# Replacing side chains on a nanobody against a Prevotellaceae PH domain protein

The target was a PH domain protein from Prevotellaceae.

Target sequence: MLHTSYIFTQERGEQLLVIDRGRLARRQVVRLSEVVKVMPMKRLGGLSRFVMVVYGSDRMVAVEPENEDAFCKELMKRLKAYDETNE

Starting nanobody, numbered sequentially along the chain: QVQLVESGGGVVQTGDSLMLSCTVSGHSISKLAAGWFRQTPRKQREFVAAIYVARDVTIYGNSVKGRFTVSRDNAKNMVYLRMNSLKPEDTAVYFCAVALNEYADIENIDNVDYWGQGTQVTVSS

A model of the two together, with the target as the first chain:
């Protein structure tokens, strides 16, 4: 069964969010240094939740993690840690 | 306590340019989102423009894109709105706005943490 994985990783000092949608799709890679805003959103009057991550010039990706609160806490933690590491 | 004070409003003619300033005190602007909203009587505040200061990313409302420019001066702790090619439809009270979460969607009025008192801009025909 296909499963989307959200992986926070670091390569050469650059924090990344890797979105792996299974073998039939290319991985999406979001550089955390390019993140502009993070928008928790709801569909169907709150029955469905997702997070819109806006990055780069005009790119965005909708993510639907199993635990949205944990995902957003980890994302914000890495965004803030990136700022501290770069002075 | 963060305070925002706007200046630079006034009465101008169609086609003129005007620059608004917002002085921020009580917090550095270097790691926040700052911008501008405007309001006419009987309408909700409308997003105009904003800057995510640390990443130097600017965003604009559709009605002002290409005509308005948001900028800042970190040393003076100030945010600016340069308004070119002004139209009567731009007549409004302009409010400086700040969101302390630098990744917040500042276009959403509910994410604004601090507001200025507003400055009137009036564009005559």
């Amino acid at each position: 069964m296909l499963h989307t994985s959200y992986i926070f990783t670091q390569e050469r000092g650059e924090q990344l969010l890797v979105i792996d949608r299974g073998r039939l799709a290319r991985r999406q890679v979001v550089r955390l240094s390019e993140v502009v805003k993070v928008m928790p959103m709801k569909r169907l009057g709150g029955l469905s939740r997702f997070v819109m991550v806006v990055y780069g010039s005009d790119r965005m990706v909708a993510v639907e993690p199993e635990n949205e609160d944990a995902f957003c806490k980890e994302l914000m933690k890495r965004l803030k840690a990136y700022d501290e590491t770069n002075e | 306590q963060v305070q925002l004070v706007e200046s630079g409003g006034g009465v101008v003619q169609t086609g003129d340019s005007l620059m608004l300033s917002c002085t921020v005190s009580g917090h550095s602007i270097s790691k926040l989102a700052a911008g501008w909203f405007r309001q006419t009587p009987r309408k909700q505040r409308e997003f105009v423009a904003a800057i995510y200061v640390a990443r130097d990313v600017t965003i604009y409302g559709n009605s002002v894109k290409g005509r308005f420019t948001v900028s800042r001066d970190n040393a003076k702790n100030m945010v600016y709105l340069r308004m070119n090619s002004l139209k009567p439809e731009d007549t409004a009270v302009y409010f400086c706005a700040v969101a302390l979460n630098e990744y917040a969607d500042i276009e959403n009025i509910d994410n604004v943490d601090y507001w200025g008192q507003g400055t009137q801009v009036t564009v005559s025909s």

All structures here were computed, not measured, so every effect on binding is a prediction.

## Y52F and R55N

Both replacements were in the nanobody's CDR2. Tyr52 lay against target Val36 and Lys37, while Arg55 touched Val36 and hydrogen-bonded to the backbone of Val35 and Val36. The candidate was predicted to bind worse than the starting design, which remained the baseline. It had no reliable pose. Phenylalanine lacks a hydroxyl and asparagine lacks arginine's reach, so either could have mattered.

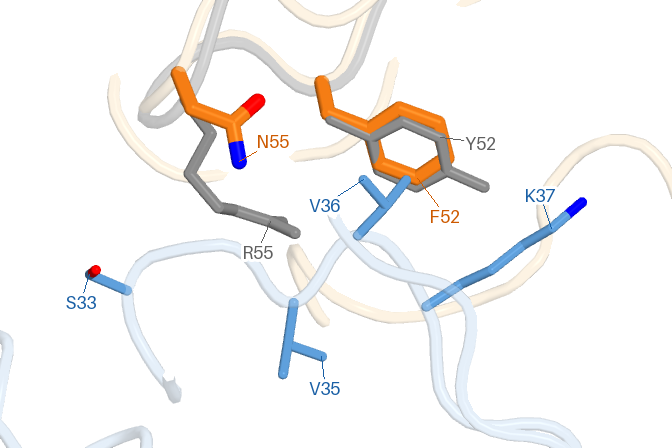
Y52F and R55N overlaid on the baseline pose near target Val35, Val36 and Lys37, with old side chains gray, new ones orange and target residues blue. In every panel, a dashed line is a polar contact in that particular model; some don't hold up in repeat predictions, and the text doesn't count them.

## Y103A and D105Y

In CDR3, Tyr103 nestled against target Val35, Met76 and Leu79, and its backbone hydrogen-bonded to that of Val38. Asp105 touched Met39 and formed a salt bridge with Lys37. Predicted binding was worse, with no dependable placement. Losing the ring, the charge or both was a plausible cause.

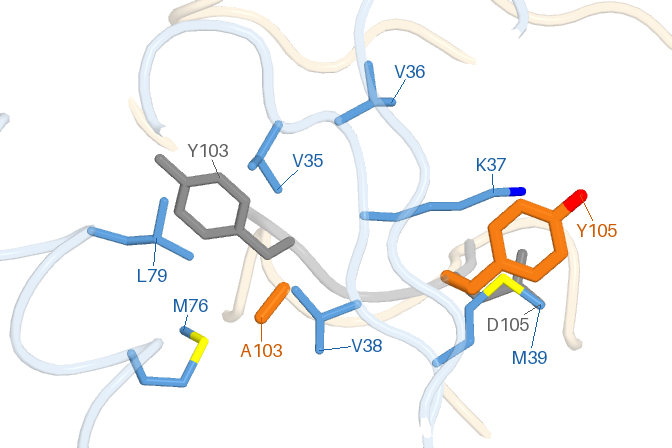
Y103A and D105Y overlaid on the baseline pose near target Lys37, Met39, Met76 and Leu79.

## R55Y and N101D

This candidate exchanged Arg55, with its bonds to the target backbone, for tyrosine, and put an acid at CDR3's Asn101, which grazed target Met76. It was predicted to bind worse. Its position on the target was uncertain, leaving no contacts to explain why.

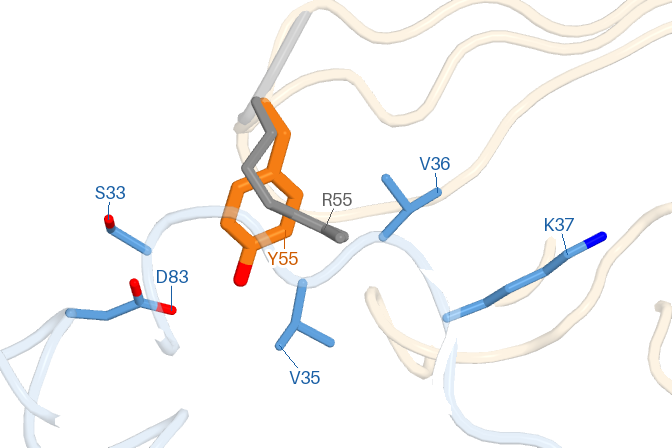
R55Y overlaid on the baseline pose near target Val35, Val36 and Asp83.

## N101D and Y103K

N101D, at the edge of target Met76, was now paired with lysine in place of the Tyr103 ring beside Met76 and Leu79. Again the candidate was predicted to bind worse and had no clear pose. A charged amine probably suited those nonpolar neighbors poorly, though N101D may have contributed.

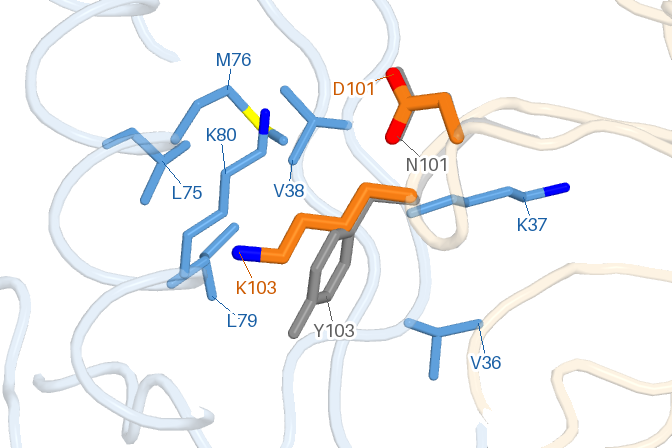
N101D and Y103K overlaid on the baseline pose near target Met76, Leu79 and Lys80.

## Y52R and R55H

Tyr52 and Arg55, which both leaned on target Val36, became arginine and histidine. The prediction was for worse binding, without a settled pose. Arg52 might have repelled target Lys37, and histidine might have been too short for Arg55's hydrogen bonds.

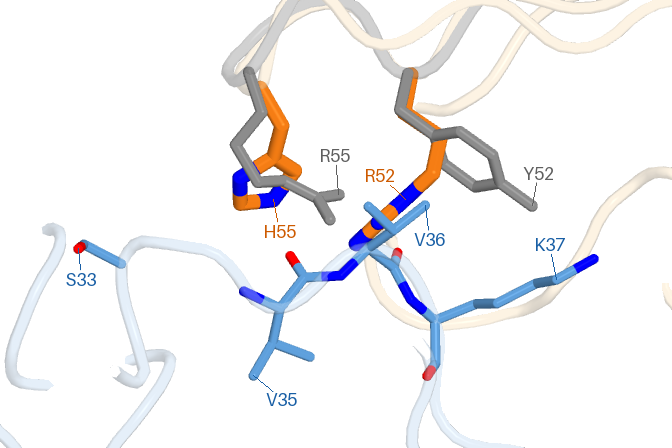
Y52R and R55H overlaid on the baseline pose near target Val35, Val36 and Lys37.

## R55Y

Here the only replacement was at Arg55, the hydrogen-bond donor to target Val35 and Val36. This candidate was predicted to bind worse and could not be placed reliably. R55Y was therefore unfavorable even without N101D, perhaps because a rigid ring cannot mimic a flexible side chain reaching for backbone oxygens.

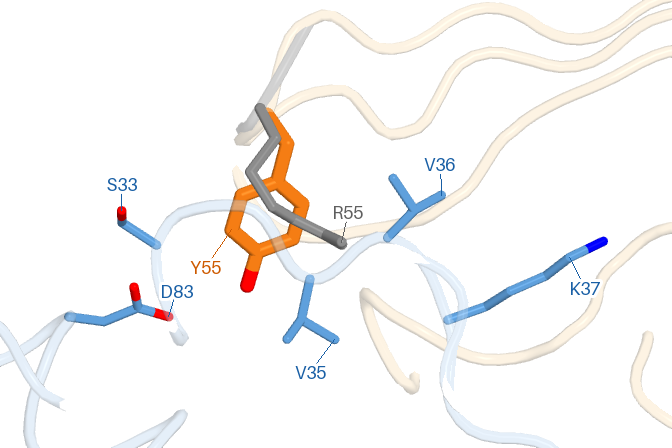
R55Y overlaid on the baseline pose near target Ser33, Val35 and Val36.

## Y103K and E107L

Lysine replaced Tyr103 beside target Met76 and Leu79, and leucine replaced CDR3's Glu107, a salt-bridge partner of target Lys37. Binding was predicted to be worse, and the pose was unresolved. The candidate had given up both nonpolar packing and a charge pair, so neither loss could be singled out.

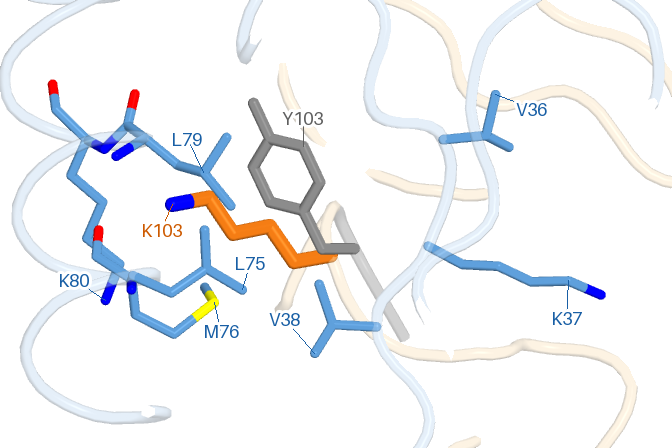
Y103K overlaid on the baseline pose near target Val38, Met76 and Leu79.

## A34L and V57K

Ala34 in CDR1 had no lasting target contact, while Val57 in CDR2 rested on target Val36. With leucine and lysine there, the nanobody was predicted to bind worse. No trustworthy pose emerged to show which replacement was responsible.

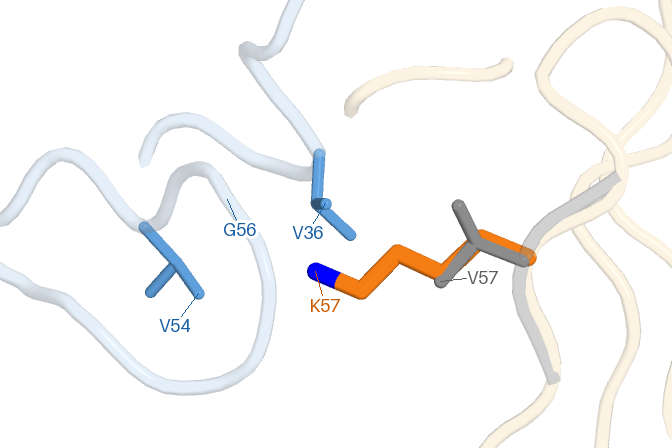
V57K overlaid on the baseline pose near target Val36, Val54 and Gly56.

## A34V and A54P

Neither Ala34 nor CDR2's Ala54 touched the target consistently. The candidate was predicted to bind about as well as the baseline, which was retained. Val34 still made no regular contact and Pro54 only brushed target Glu87, so the interface apparently gained little.

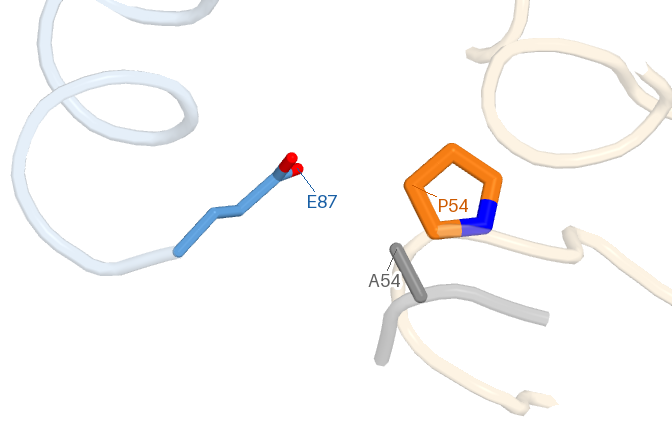
A54P shown with target Glu87.

## V57K and I59T

The replacement of Val57, against target Val36, returned alongside a change at CDR2's Ile59, which had no stable contact. This candidate was predicted to bind far better and became the baseline.

Lys57 kept the Val36 contact and added a salt bridge to Asp58 in a target loop. Lysine plausibly suited the spot because its hydrocarbon stem could cover the valine while its amine reached the acid. Thr59 made no regular contact. Nanobody Arg55 also shifted, trading its bond to Val36 for bonds to the backbone of Leu32 and Ser33.

Neither replacement was tested alone, but the contrast with the previous V57K candidate suggested that A34L had been harmful, I59T helpful, or both.

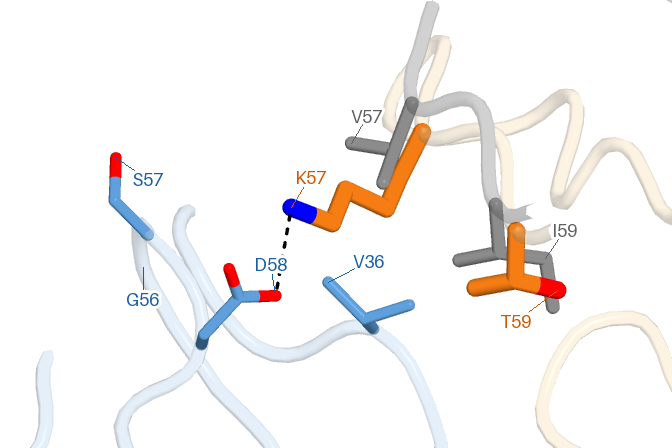
V57K and I59T shown with target Val36, Ser57 and Asp58.

## K31I and Y103F

Lys31 in CDR1 lightly touched target Glu87. Tyr103, besides its nonpolar contacts, now hydrogen-bonded to target Asp83. Replacing them gave a candidate predicted to bind far worse, with no credible pose. Phenylalanine kept the ring but lost the hydroxyl, and isoleucine removed a positive charge near an acid. Either could have been costly.

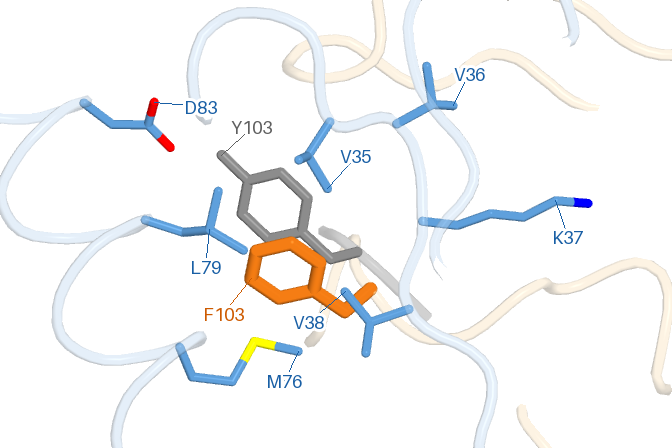
Y103F overlaid on the baseline pose near target Met76, Leu79 and Asp83.

## K31Q and N101H

These replacements altered two glancing contacts, Lys31 with target Glu87 and Asn101 with target Met76. Far worse binding was predicted, and the pose was uncertain. Such light contacts did not explain so large a drop, although both candidates that removed the Lys31 charge had fared poorly.

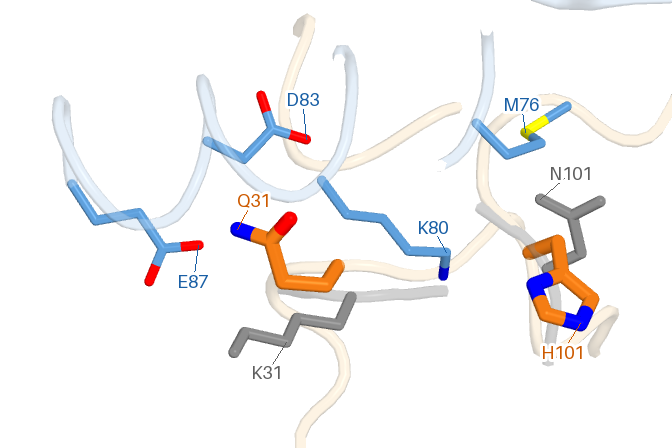
K31Q and N101H overlaid on the baseline pose near target Met76 and Glu87.

## Y103L

Leucine alone replaced Tyr103, which bridged target Val35, Met76, Leu79 and Asp83. The nanobody was predicted to bind far worse and lacked a convincing pose. Being nonpolar was evidently not enough here. The site probably needed tyrosine's broad ring, its hydroxyl or both.

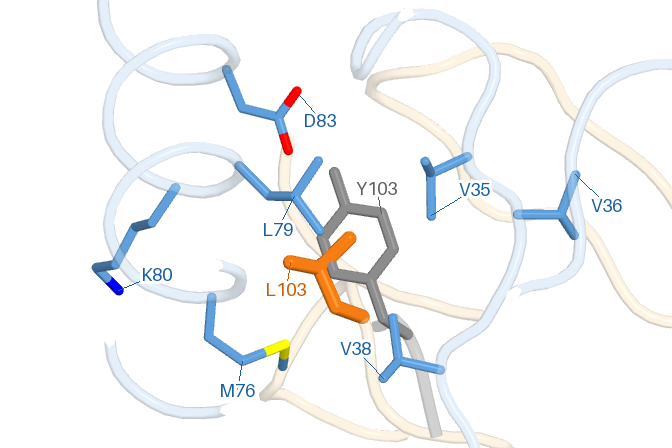
Y103L shown with target Val35, Met76, Leu79 and Asp83.

## E102R and A104V

In CDR3, Glu102 formed a salt bridge with target Lys80 but also sat near the like charge of Asp83. Ala104 skimmed target Lys37. The candidate was predicted to bind better, and both replacements entered the baseline.

Arg102 lay against Asp83 and formed a salt bridge with it, while Val104 still only skimmed Lys37. Turning repulsion into attraction was the likeliest explanation, though E102R was not isolated. In CDR2, Ala54 came to rest on target Val36, and Arg55 moved from Leu32 and Ser33 to the target's Gly56 and Ser57.

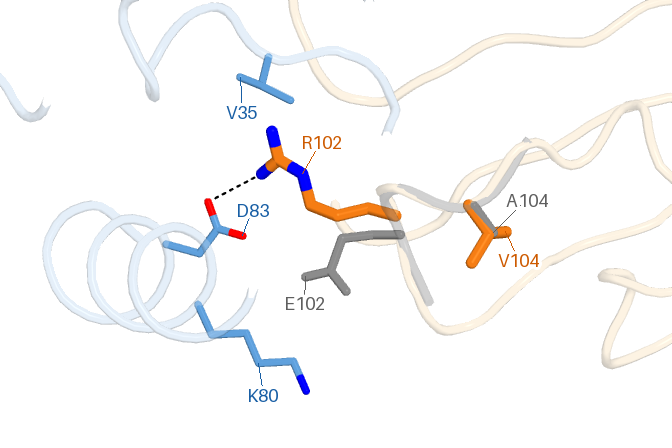
E102R and A104V shown with target Val35, Lys80 and Asp83.

## A54K

Nanobody Ala54, with its small contact on target Val36, became lysine. This single replacement was predicted to bind better and was carried forward.

Lys54 stretched along target Val35 and Val36, hydrogen-bonded to the Leu32 backbone and formed a salt bridge with Asp83. It seemed to supply what alanine and proline could not: a long nonpolar stem ending in a charge that reached the target's helices.

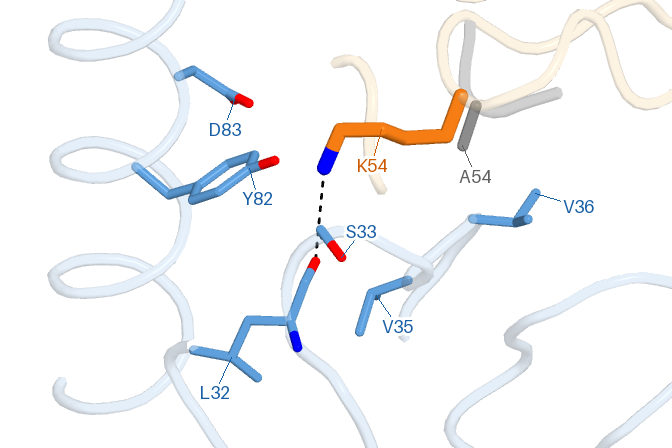
A54K shown with target Leu32, Val35, Val36 and Asp83.

## Y52K and Y103K

Two tyrosines became lysines. Tyr52 had touched target Val36 and now also hydrogen-bonded to Lys37, while Tyr103 had spanned Val35, Met76, Leu79 and Asp83. The result was predicted to bind far worse, with no well-defined pose. Positive charge probably fit badly beside target Lys37, in the nonpolar patch, or in both places.

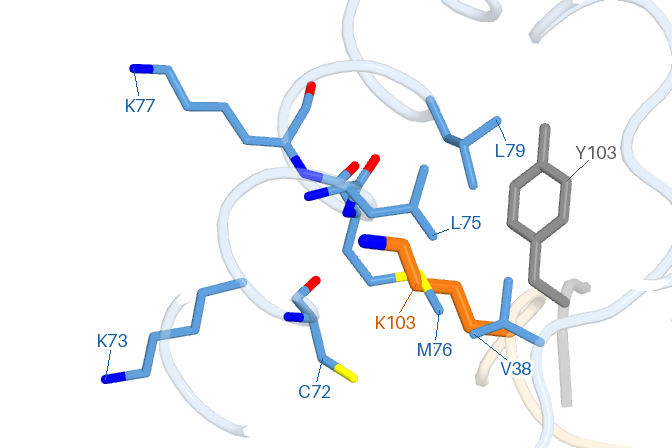
Y103K overlaid on the baseline pose near target Val38, Met76 and Leu79.

## K54R and R102Y

Lys54 contacted target Leu32, Val35, Val36 and Asp83, and Arg102 had salt bridges to Asp83 and Glu87. With arginine at 54 and tyrosine at 102, predicted binding was far worse.

Arg54 kept the Asp83 salt bridge but lost the valine contacts and the Leu32 bond. Tyr102 touched and hydrogen-bonded to Asp83 but could form no salt bridges. Nanobody Arg55 swung back toward target Ser33 and Val35, and Lys57 lost a bond to the backbone of target Ser57. Simply contacting Asp83 was apparently insufficient, though the two replacements' effects could not be separated.

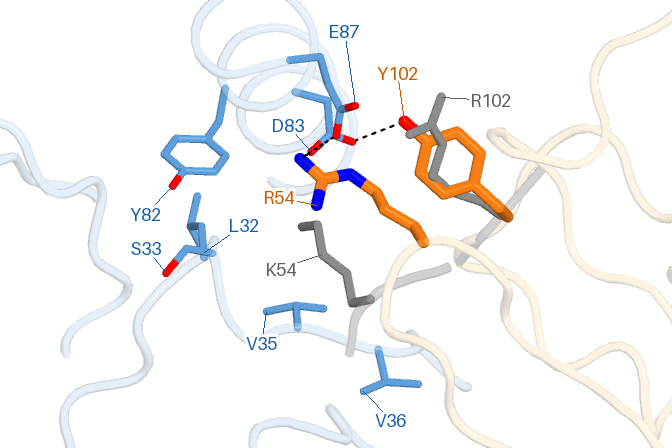
K54R and R102Y shown with target Val35, Val36, Asp83 and Glu87.

## Y52F

This replacement removed just the hydroxyl of Tyr52, which lay against target Val36 and hydrogen-bonded to Lys37. The candidate was predicted to bind worse.

Phe52 kept the packing but lost the hydrogen bond. Nanobody Lys54 and Lys57 also lost their bonds to the target backbone, suggesting that the hydroxyl helped hold CDR2 in position.

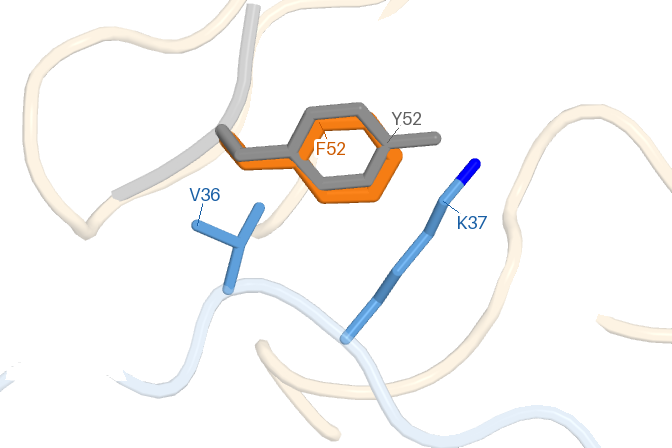
Y52F shown with target Val36 and Lys37.

## D105N

Asp105, which touched target Met39 and formed a salt bridge with Lys37, became its neutral amide counterpart. Predicted binding was about the same, so the baseline kept aspartate.

Asn105 touched both residues and hydrogen-bonded to Lys37, while nanobody Lys54 lost its bond to target Leu32. A similarly shaped polar group seemed sufficient, perhaps because the nanobody still had Glu107 to offset the charge of Lys37.

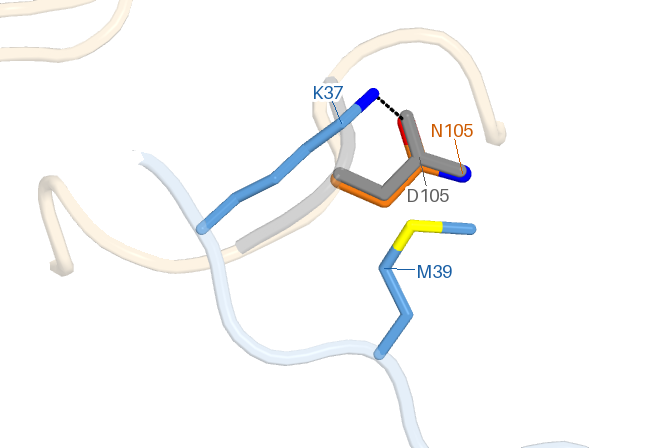
D105N shown with target Lys37 and Met39.

## The final design

The best design carried A54K, V57K, I59T, E102R and A104V. It was predicted to bind far better than the starting nanobody, with a confidently modeled interface.

Final sequence: QVQLVESGGGVVQTGDSLMLSCTVSGHSISKLAAGWFRQTPRKQREFVAAIYVKRDKTTYGNSVKGRFTVSRDNAKNMVYLRMNSLKPEDTAVYFCAVALNRYVDIENIDNVDYWGQGTQVTVSS

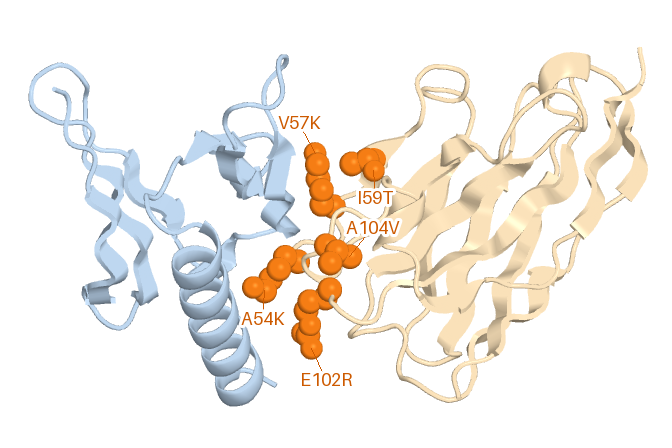
The final complex, with the target pale blue, the nanobody pale orange and side chains that differ from the start as orange spheres.

## What this target wants from a binder

The predictions favored a binder that gripped the target strand from Val36 to Met39 and the neighboring helix with two tyrosines. Nanobody Tyr103 covered target Val35, Met76 and Leu79, paired with the Val38 backbone and hydrogen-bonded to Asp83. Tyr52 needed its hydroxyl, which engaged target Lys37.

Around that core, they favored long, positive side chains facing the target's acids: Lys54 toward Asp83, Lys57 toward Asp58, Arg102 toward Asp83 and Glu87, and Lys31, which ended up in a salt bridge with Glu87. The clearest evidence was for Lys54, whose stem also covered the target's valines. Opposite target Lys37, the binder kept Glu107 and accepted either aspartate or asparagine at 105.

The predictions argued against replacing either tyrosine, and against tyrosine at 55, at least in the starting design. With less certainty, because the replacements came in pairs, they discouraged removing the charge at 31, placing an acid at 102 beside target Asp83, or exchanging Lys54 and Arg102 for arginine and tyrosine.